# Replacements in a minibinder against a DUF995 protein

The target is a DUF995 domain-containing protein from Rhodobacterales.

Target sequence: MKLISAVSLFLLSTLPGMASEPLGQKGFHELTKGRTFTFSLNGEFYGAETYLSGNRVIWQRQSGECLPGHWYAQGKHICFIYENQPDPVCWEVYAEENGLRVVSTSGTATELEELSRDAAPLACHQEYLGS

Starting binder sequence: QSEAEEIREFKKWFVRQLDRLLRYGKKMSIEDKMNFLDALMGMVEDELKRFPNNEEAQKELNELKKEAEEARKEIKKQ

Modelled complex:
């Protein structure tokens, strides 16, 4: 007679696991530091972001304009402040098999998808390093 | 844009962000307020590095740092 543990059966039947949690501060920092990401909105290039030391970022808009900024964690969101932008921009950031998916916390739920994480540093990068 | 114009616009923006934190940060945890304030301080530190030989910019940006440190003290009292 081989014993079958009832505990094992209950543990398997009680696991919720349908959706992953968004990235927090540590996971986001480790994934992004030293990289340049490009993002799409509905399949079209939307912008690129370079991640530097100390949570520093440089965002390049579709127009080519570059905005220096910083990111920070707020609750389960990753938020960004940029020069000359009146409001912080916050995202739920999901690490998926094919790249990041980021969902704005605004009412319209803007969703961006990663196009690349190993893009070349932005041309405006040097202007903001103080060299 | 001249360095003076860039610093003037940065000061306006920075003061607005700090004011937002102090007026509308009631719903934020102390940790979230500190994270936002640390990001603002990082912005000032970056501006200081951009204008290392501009004496007026250094003076004005360091005044913003002092304002941010005062805000940090107020938040810690909560």
């Amino acid at each position: 007679m081989k014993l079958i543990s009832a505990v094992s059966l209950f543990l398997l039947s009680t696991l919720p696991g349908m959706a992953s949690e968004p990235l927090g501060q540590k996971g986001f920092h480790e994934l992004t530091k030293g990289r340049t990401f490009t993002f799409s909105l509905n399949g079209e290039f939307y912008g690129a972001e370079t991640y530097l030391s100390g949570n520093r970022v440089i965002w390049q808009r579709q127009s080519g304009e570059c905005l220096p900024g910083h990111w920070y964690a707020q609750g389960k969101h990753i938020c960004f402040i940029y020069e000359n932008q009146p409001d912080p921009v916050c995202w739920e950031v999901y690490a998926e098999e094919n790249g990041l998916r980021v969902v704005s916390t605004s009412g319209t739920a803007t969703e961006l998808e990663e196009l690349s994480r190993d893009a070349a540093p932005l041309a405006c990068h040097q202007e903001y390093l103080g060299s | 844009q001249s360095e003076a114009e860039e610093i003037r616009e940065f000061k306006k923006w920075f003061v607005r962000q700090l004011d937002r934190l102090l007026r509308y940060g009631k719903k934020m945890s102390i940790e979230d307020k500190m994270n936002f304030l640390d990001a603002l301080m990082g912005m000032v530190e970056d501006e200081l590095k951009r204008f290392p030989n501009n004496e007026e910019a250094q003076k004005e940006l360091n005044e913003l740092k002092k304002e941010a440190e005062e805000a940090r003290k107020e938040i810690k009292k909560q």

All the structures and changes in binding described here come from computation, not from experiment.

## Step 1: F10→V/K49→R

What happens with valine in the binder's first helix and arginine in its second? The variant is predicted to bind far worse than the parent, meaning the best design so far, here the starting binder.

F10 rests against the target's E83, a contact the smaller valine does not maintain. K49 only grazes the target's G130, whereas R49 sits near the target's R56, where the positive charges may repel. The binder shifts, and its W13 and R20 lose hydrogen bonds to the target's backbone. Either replacement could be responsible, and neither is kept.

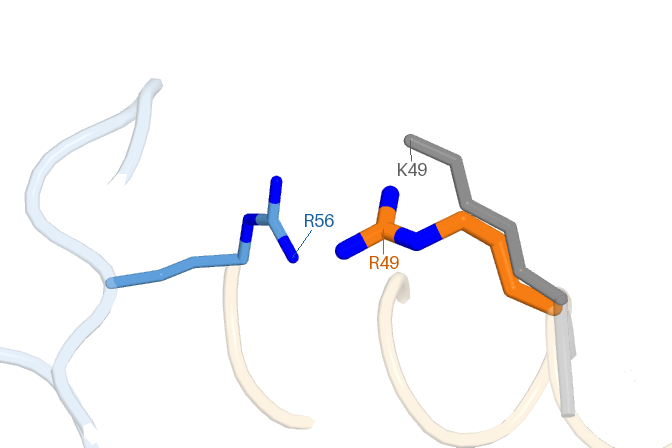
K49→R is shown near the target's R56, with the old side chain gray, the new one orange and target residues blue. Dashes in these pictures mark polar contacts in a single prediction; only those that persist from model to model count as bonds in the text.

## Step 2: G25→S

How does serine compare with glycine in helix 1? Predicted binding is much worse, so G25 stays.

G25 has no lasting contact with the target, yet the variant cannot be placed reliably. The contacts do not explain this. Glycine may allow a backbone shape or tight fit within the binder that serine disturbs.

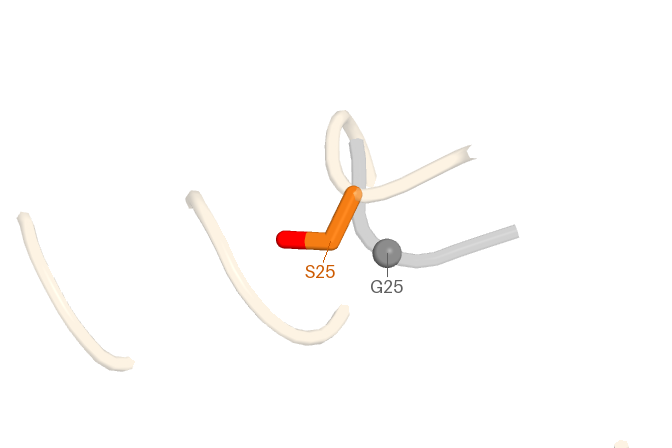
G25→S is laid onto the parent's pose, with no target residue close enough to draw.

## Step 3: F10→L/M43→I

What if leucine and isoleucine fill these positions in helices 1 and 2? The pair is predicted to bind about as well as the parent and is not adopted.

L10 gives up the contact with the target's E83 and just brushes N84. M43 lies across the target's G69, H70, I81 and E83, and the shorter, still hydrophobic isoleucine keeps all but G69. Position 10 apparently needs no aromatic ring, which suggests that losing the ring does not by itself explain step 1.

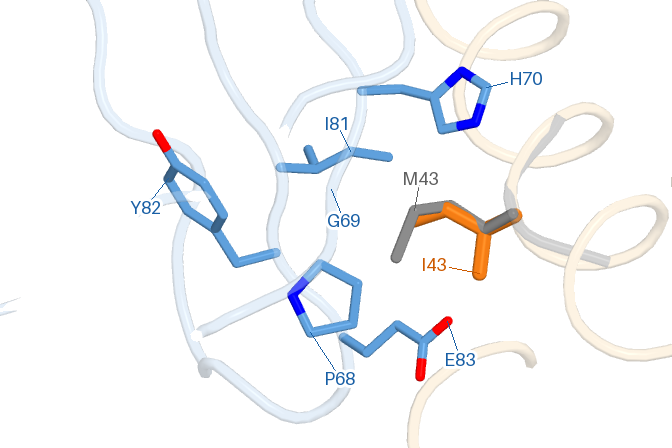
M43→I is shown with the target's G69, H70, I81 and E83.

## Step 4: Q17→W/F36→K

What follows from tryptophan in helix 1 and lysine in helix 2? The model predicts far worse binding, and the parent stands.

Q17 hydrogen-bonds to the backbone of the target's P86, while F36 nestles against the target's Y72 and I81. The variant finds no dependable binding position. Tryptophan may crowd the first site, and lysine would bring a charge onto the hydrophobic second site, but their effects cannot be separated.

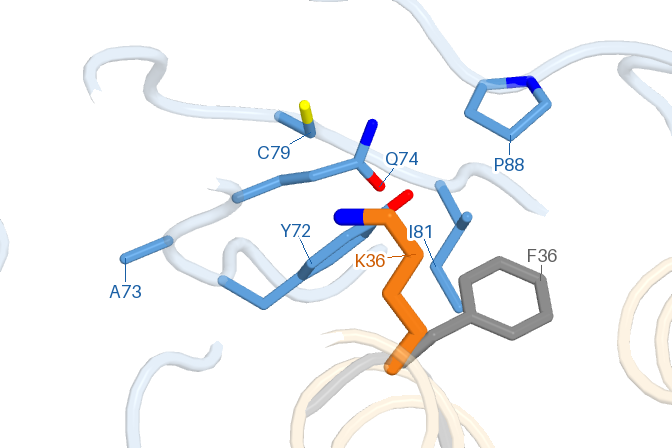
F36→K is laid onto the parent's pose beside the target's Y72, I81 and P88.

## Step 5: N35→Q/L40→H

How does helix 2 respond to a longer amide and a histidine? This design is expected to bind much worse and is set aside.

N35 lies against the target's Y72 and hydrogen-bonds to the A73 backbone, and L40 touches the target's I81. The variant docks differently, with Q35 against the target's Q74 and H40 meeting H70 and Y72, hydrogen-bonding to the former. The new bond seems a poor exchange for the original arrangement.

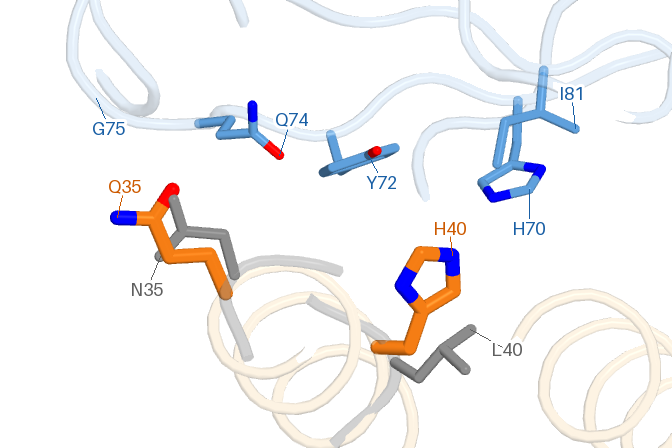
N35→Q/L40→H is shown with the old binder laid onto the new pose, near the target's H70, Y72, Q74 and I81.

## Step 6: F36→W/A39→F

What do two larger side chains do in helix 2? Computed binding is far worse, and both replacements are dropped.

F36 and A39, a helical turn apart, share the target's Y72 and I81. With both enlarged, no convincing complex emerges. Aromatic rings suit such a surface chemically, so the likelier problem is room: either one could hold the helix away from the target's strands.

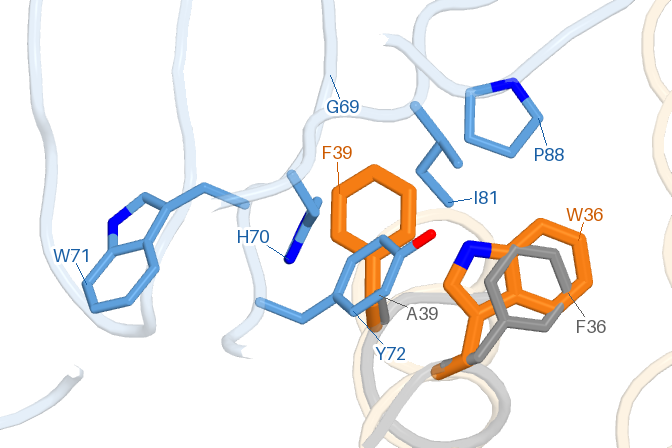
F36→W/A39→F is laid onto the parent's pose by the target's H70, Y72, I81 and P88.

## Step 7: R16→S/K49→T

What if small polar residues replace a positive charge in each of the first two helices? The variant is predicted to bind better and becomes the parent.

Position 16 has no persistent target contact before or after, and T49 loses lysine's faint touch on the target's G130. Direct contacts therefore do not account for the gain. Less positive charge near the target's R56 might help, consistent with step 1, but neither replacement is tested alone.

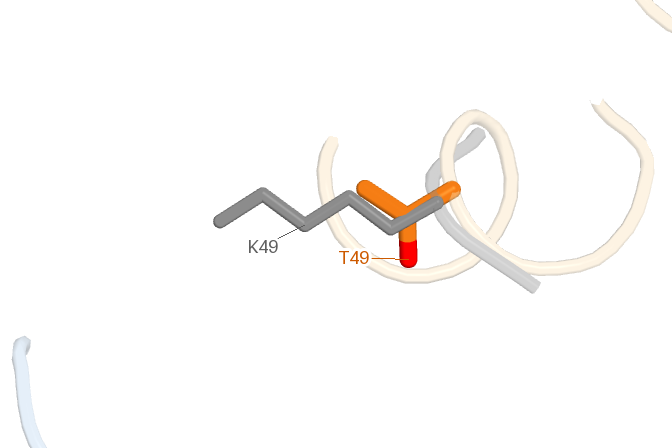
K49→T is shown with no target residue near enough to draw.

## Step 8: R20→Y

How does tyrosine fare in place of this helix 1 arginine? Predicted binding is better again, and Y20 is carried forward.

R20 forms a salt bridge with the target's D87 and a hydrogen bond to the P86 backbone. Tyrosine trades these for packing against D87 and P88. The binder's W13 also settles against the target's Y82 and Q85 and gains a hydrogen bond to the Y82 backbone, while the binder's G42 loses its bond to the target's H70. A ring against proline, plus a better-seated W13, plausibly outweighs the lost polar interactions.

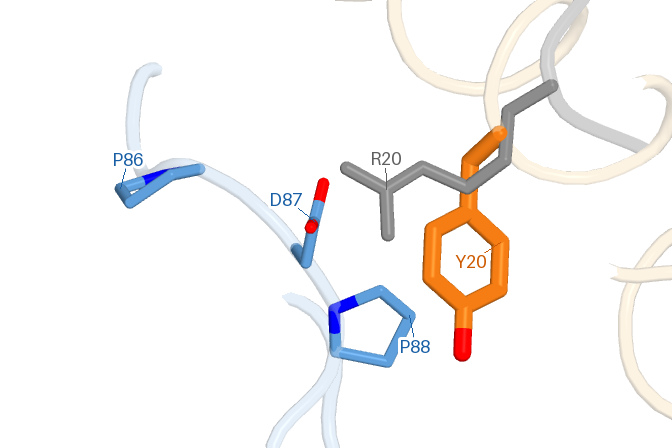
R20→Y is shown beside the target's P86, D87 and P88.

## Step 9: E47→L/I75→V

What comes of leucine in helix 2 and valine in helix 3? Together they are predicted to bind better, making this the new parent.

E47 places a negative charge close to the target's E83, whereas neutral leucine only skims it. Position 75 makes no regular target contact in either form. Relief of repulsion is a reasonable but unproven explanation, especially as the binder's E6 now approaches E83. Elsewhere, the binder's M28 reaches the target's Q74, while A39 and L40 lose touch with the target's I81.

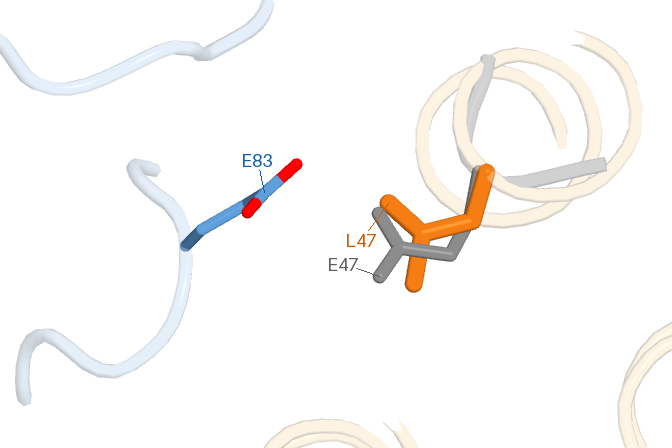
E47→L is shown next to the target's E83.

## Step 10: M28→S/R50→I

What is the effect of serine in the loop before helix 2 and isoleucine within that helix? The prediction is for much worse binding, so the parent is retained.

M28 leans on the target's Q74. R50, paired with the target's E127 in the starting design, now forms a salt bridge with E83 and lies against Y128. The variant has no reliable docked position. Shortening both side chains may loosen both ends of the helix, though their separate costs are unknown.

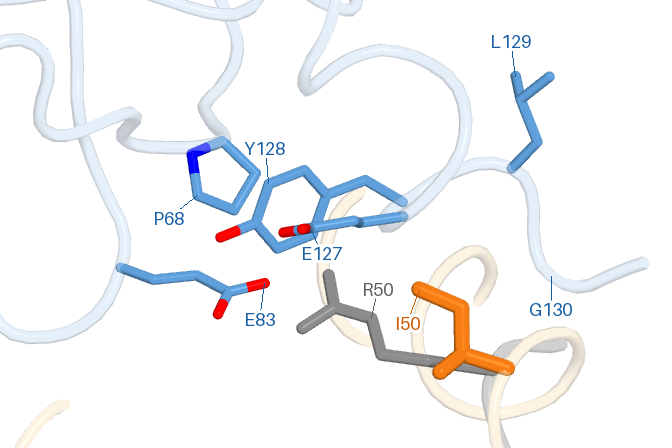
R50→I is laid onto the parent's pose near the target's E83, E127 and Y128.

## Step 11: R50→K

How does lysine compare with arginine here? Predicted binding is essentially unchanged, and R50 remains.

Lysine loses the salt bridge to the target's E83 and only lightly touches Y128. That particular bridge thus appears dispensable, although a long, positive side chain may still be useful near the target's acidic residues.

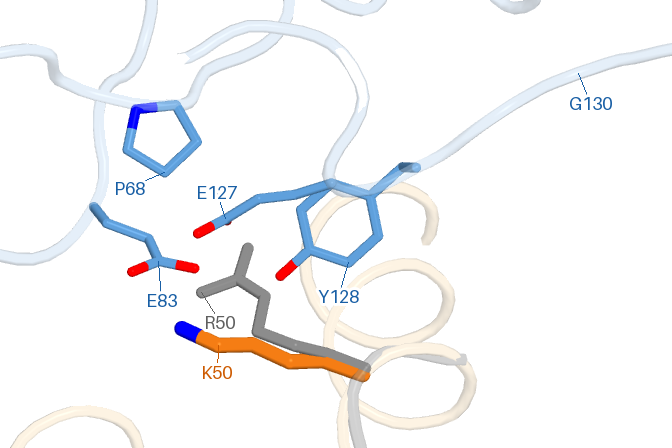
R50→K is shown with the target's E83, E127 and Y128.

## Step 12: Y20→R/G42→S

What if arginine returns to position 20 while helix 2 gains a serine? This combination is computed to bind far worse and is discarded.

R20 contacts the target's D87 and P88, as tyrosine does, and restores the D87 salt bridge. Like glycine, S42 grazes the target's H70, and it also brushes G54. However, W13 loses its bond to the target's Y82 backbone and its contact with Q85, undoing gains from step 8. That fits a preference for tyrosine, but serine may share the blame.

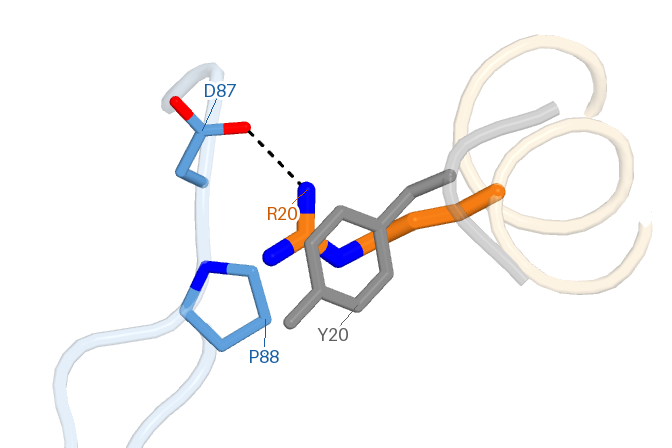
Y20→R is shown beside the target's D87 and P88.

## Step 13: Y20→F

What happens when this ring has no hydroxyl? The binder is predicted to bind much worse, so Y20 stays.

The complex rearranges, with F20 against the target's H70, Y72 and I81 instead of D87 and P88. Y20 shows no hydrogen bond to the target, so its contacts leave the reason open. Perhaps the polar tip suits the edge of the interface, while a wholly nonpolar ring favors the more hydrophobic patch.

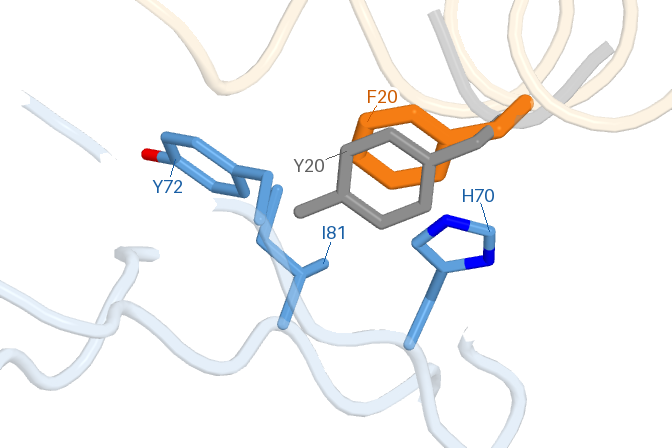
Y20→F is shown with the old binder laid onto the new pose, by the target's H70, Y72 and I81.

## Step 14: A39→E

What does glutamate do in the middle of helix 2? Modelled binding is far worse, and the alanine is kept.

A39 fits against the target's Y72, but the variant cannot be docked with any certainty. Glutamate probably brings too much bulk, and a charge, into a snug hydrophobic site. Phenylalanine here in step 6 also fits a size limit, although it comes with another replacement.

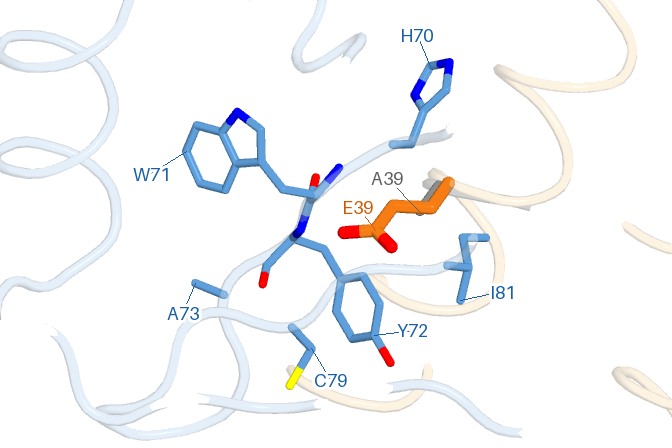
A39→E is laid onto the parent's pose among the target's H70, Y72 and I81.

## Step 15: W13→Y/G42→N

How do tyrosine in helix 1 and asparagine in helix 2 perform? Much worse binding is predicted, and neither is adopted.

W13 spans the target's I81 through Q85 and hydrogen-bonds to the Y82 and Q85 backbones. In a shifted complex, Y13 instead meets the target's E83 and H70, bonding to the latter. G42 just grazes the target's H70, while N42 touches G54 and hydrogen-bonds to N55. Losing the broad tryptophan anchor is a likely cost, though enlarging position 42 may also matter.

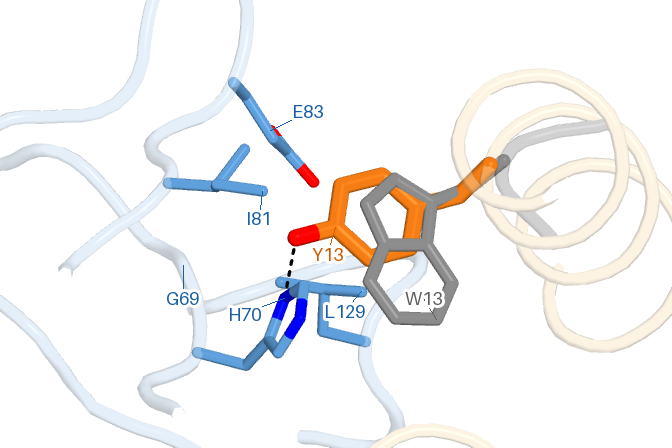
W13→Y is shown with the old binder laid onto the new pose, near the target's H70, I81 and E83.

## Step 16: Q17→F

What if phenylalanine takes this helix 1 position? It is expected to bind far worse, leaving the parent in place.

Q17 now sits lightly against the target's I81, Q85, P86 and P88. With phenylalanine, no trustworthy binding arrangement appears. As with tryptophan in step 4, a rigid ring may not fit a space that accommodates a flexible amide.

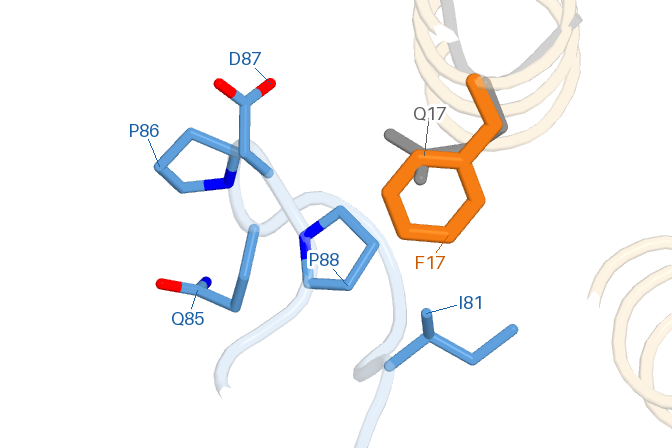
Q17→F is laid onto the parent's pose beside the target's I81, Q85, P86 and P88.

## Step 17: F36→E/L47→Q

What results from two polar side chains in helix 2? Predicted binding is much worse, and both are rejected.

In the parent, F36 covers the target's Y72 and P88, and L47 has only slight contact with the target's E83. The variant's placement is unresolved. A charge on the hydrophobic patch is the stronger suspect, echoing lysine in step 4, but glutamine's contribution is unknown.

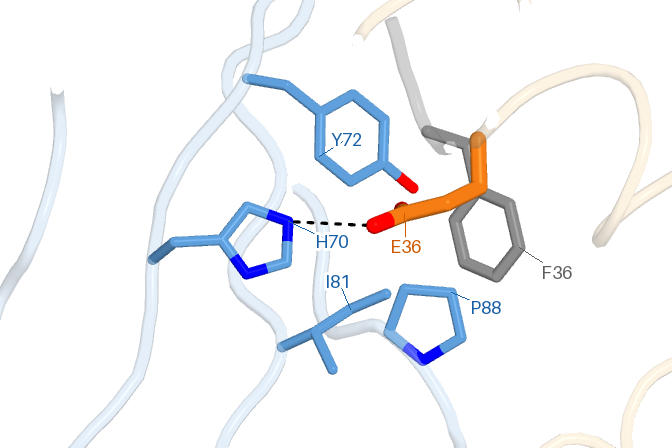
F36→E is shown with the target's H70, Y72, I81 and P88.

## Step 18: N35→W/R50→E

What happens with tryptophan and glutamate toward opposite ends of helix 2? The pair is predicted to bind far worse and is not kept.

No credible complex forms. Tryptophan is unlikely to reproduce N35's compact fit against the target's Y72 and its bond to the A73 backbone. Glutamate turns R50's attraction to the target's E83 into potential repulsion. Either could explain the result.

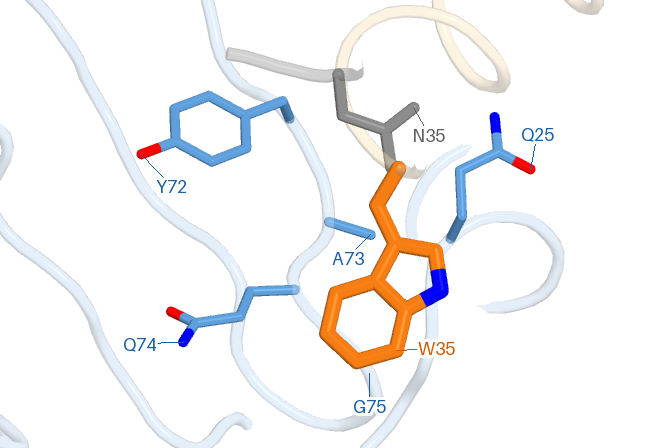
N35→W is shown near the target's Y72, A73, Q74 and G75.

## The resulting design

The best design comes from step 9 and carries R16→S/R20→Y/E47→L/K49→T/I75→V. It is predicted to bind far better than the starting binder, with a confidently modelled interface.

Final binder sequence: QSEAEEIREFKKWFVSQLDYLLRYGKKMSIEDKMNFLDALMGMVEDLLTRFPNNEEAQKELNELKKEAEEARKEVKKQ

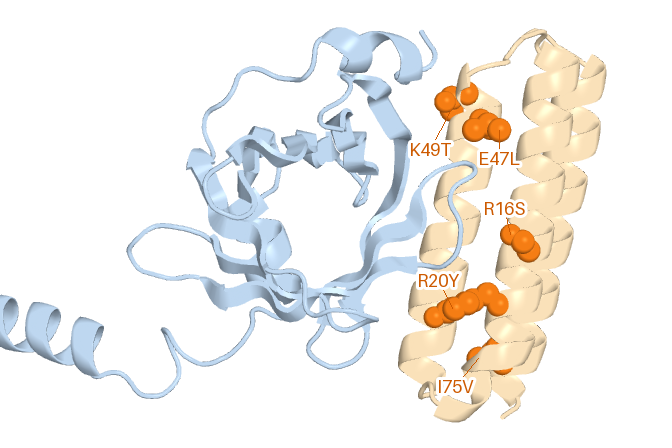
The whole final complex is shown with the target pale blue, the binder pale orange and side chains that differ from the start as orange spheres.

## What this target wants from a binder

In helix 1, the predictions favor W13 along the target's I81–Q85 stretch, a flexible glutamine at 17, and tyrosine at 20 against the target's D87 and P88. Both arginine and phenylalanine fare worse at 20.

In helix 2, they favor a close fit over the target's strands. F36 and a small A39 cover the target's Y72, and a hydrophobic methionine or isoleucine at 43 meets H70 and I81. Polar residues flank this core: D32 and N35 bond to the target's G75 and A73 backbones, and D46 to its H70. Arginine or lysine suits position 50, and the best design has neutral residues at 47 and 49.

The predictions argue against a ring at 17, glutamate at 39 and serine in place of G25. Paired replacements also suggest avoiding charge at 36, extra bulk at 35, 39 or 42, and like charges near the target's E83 or R56.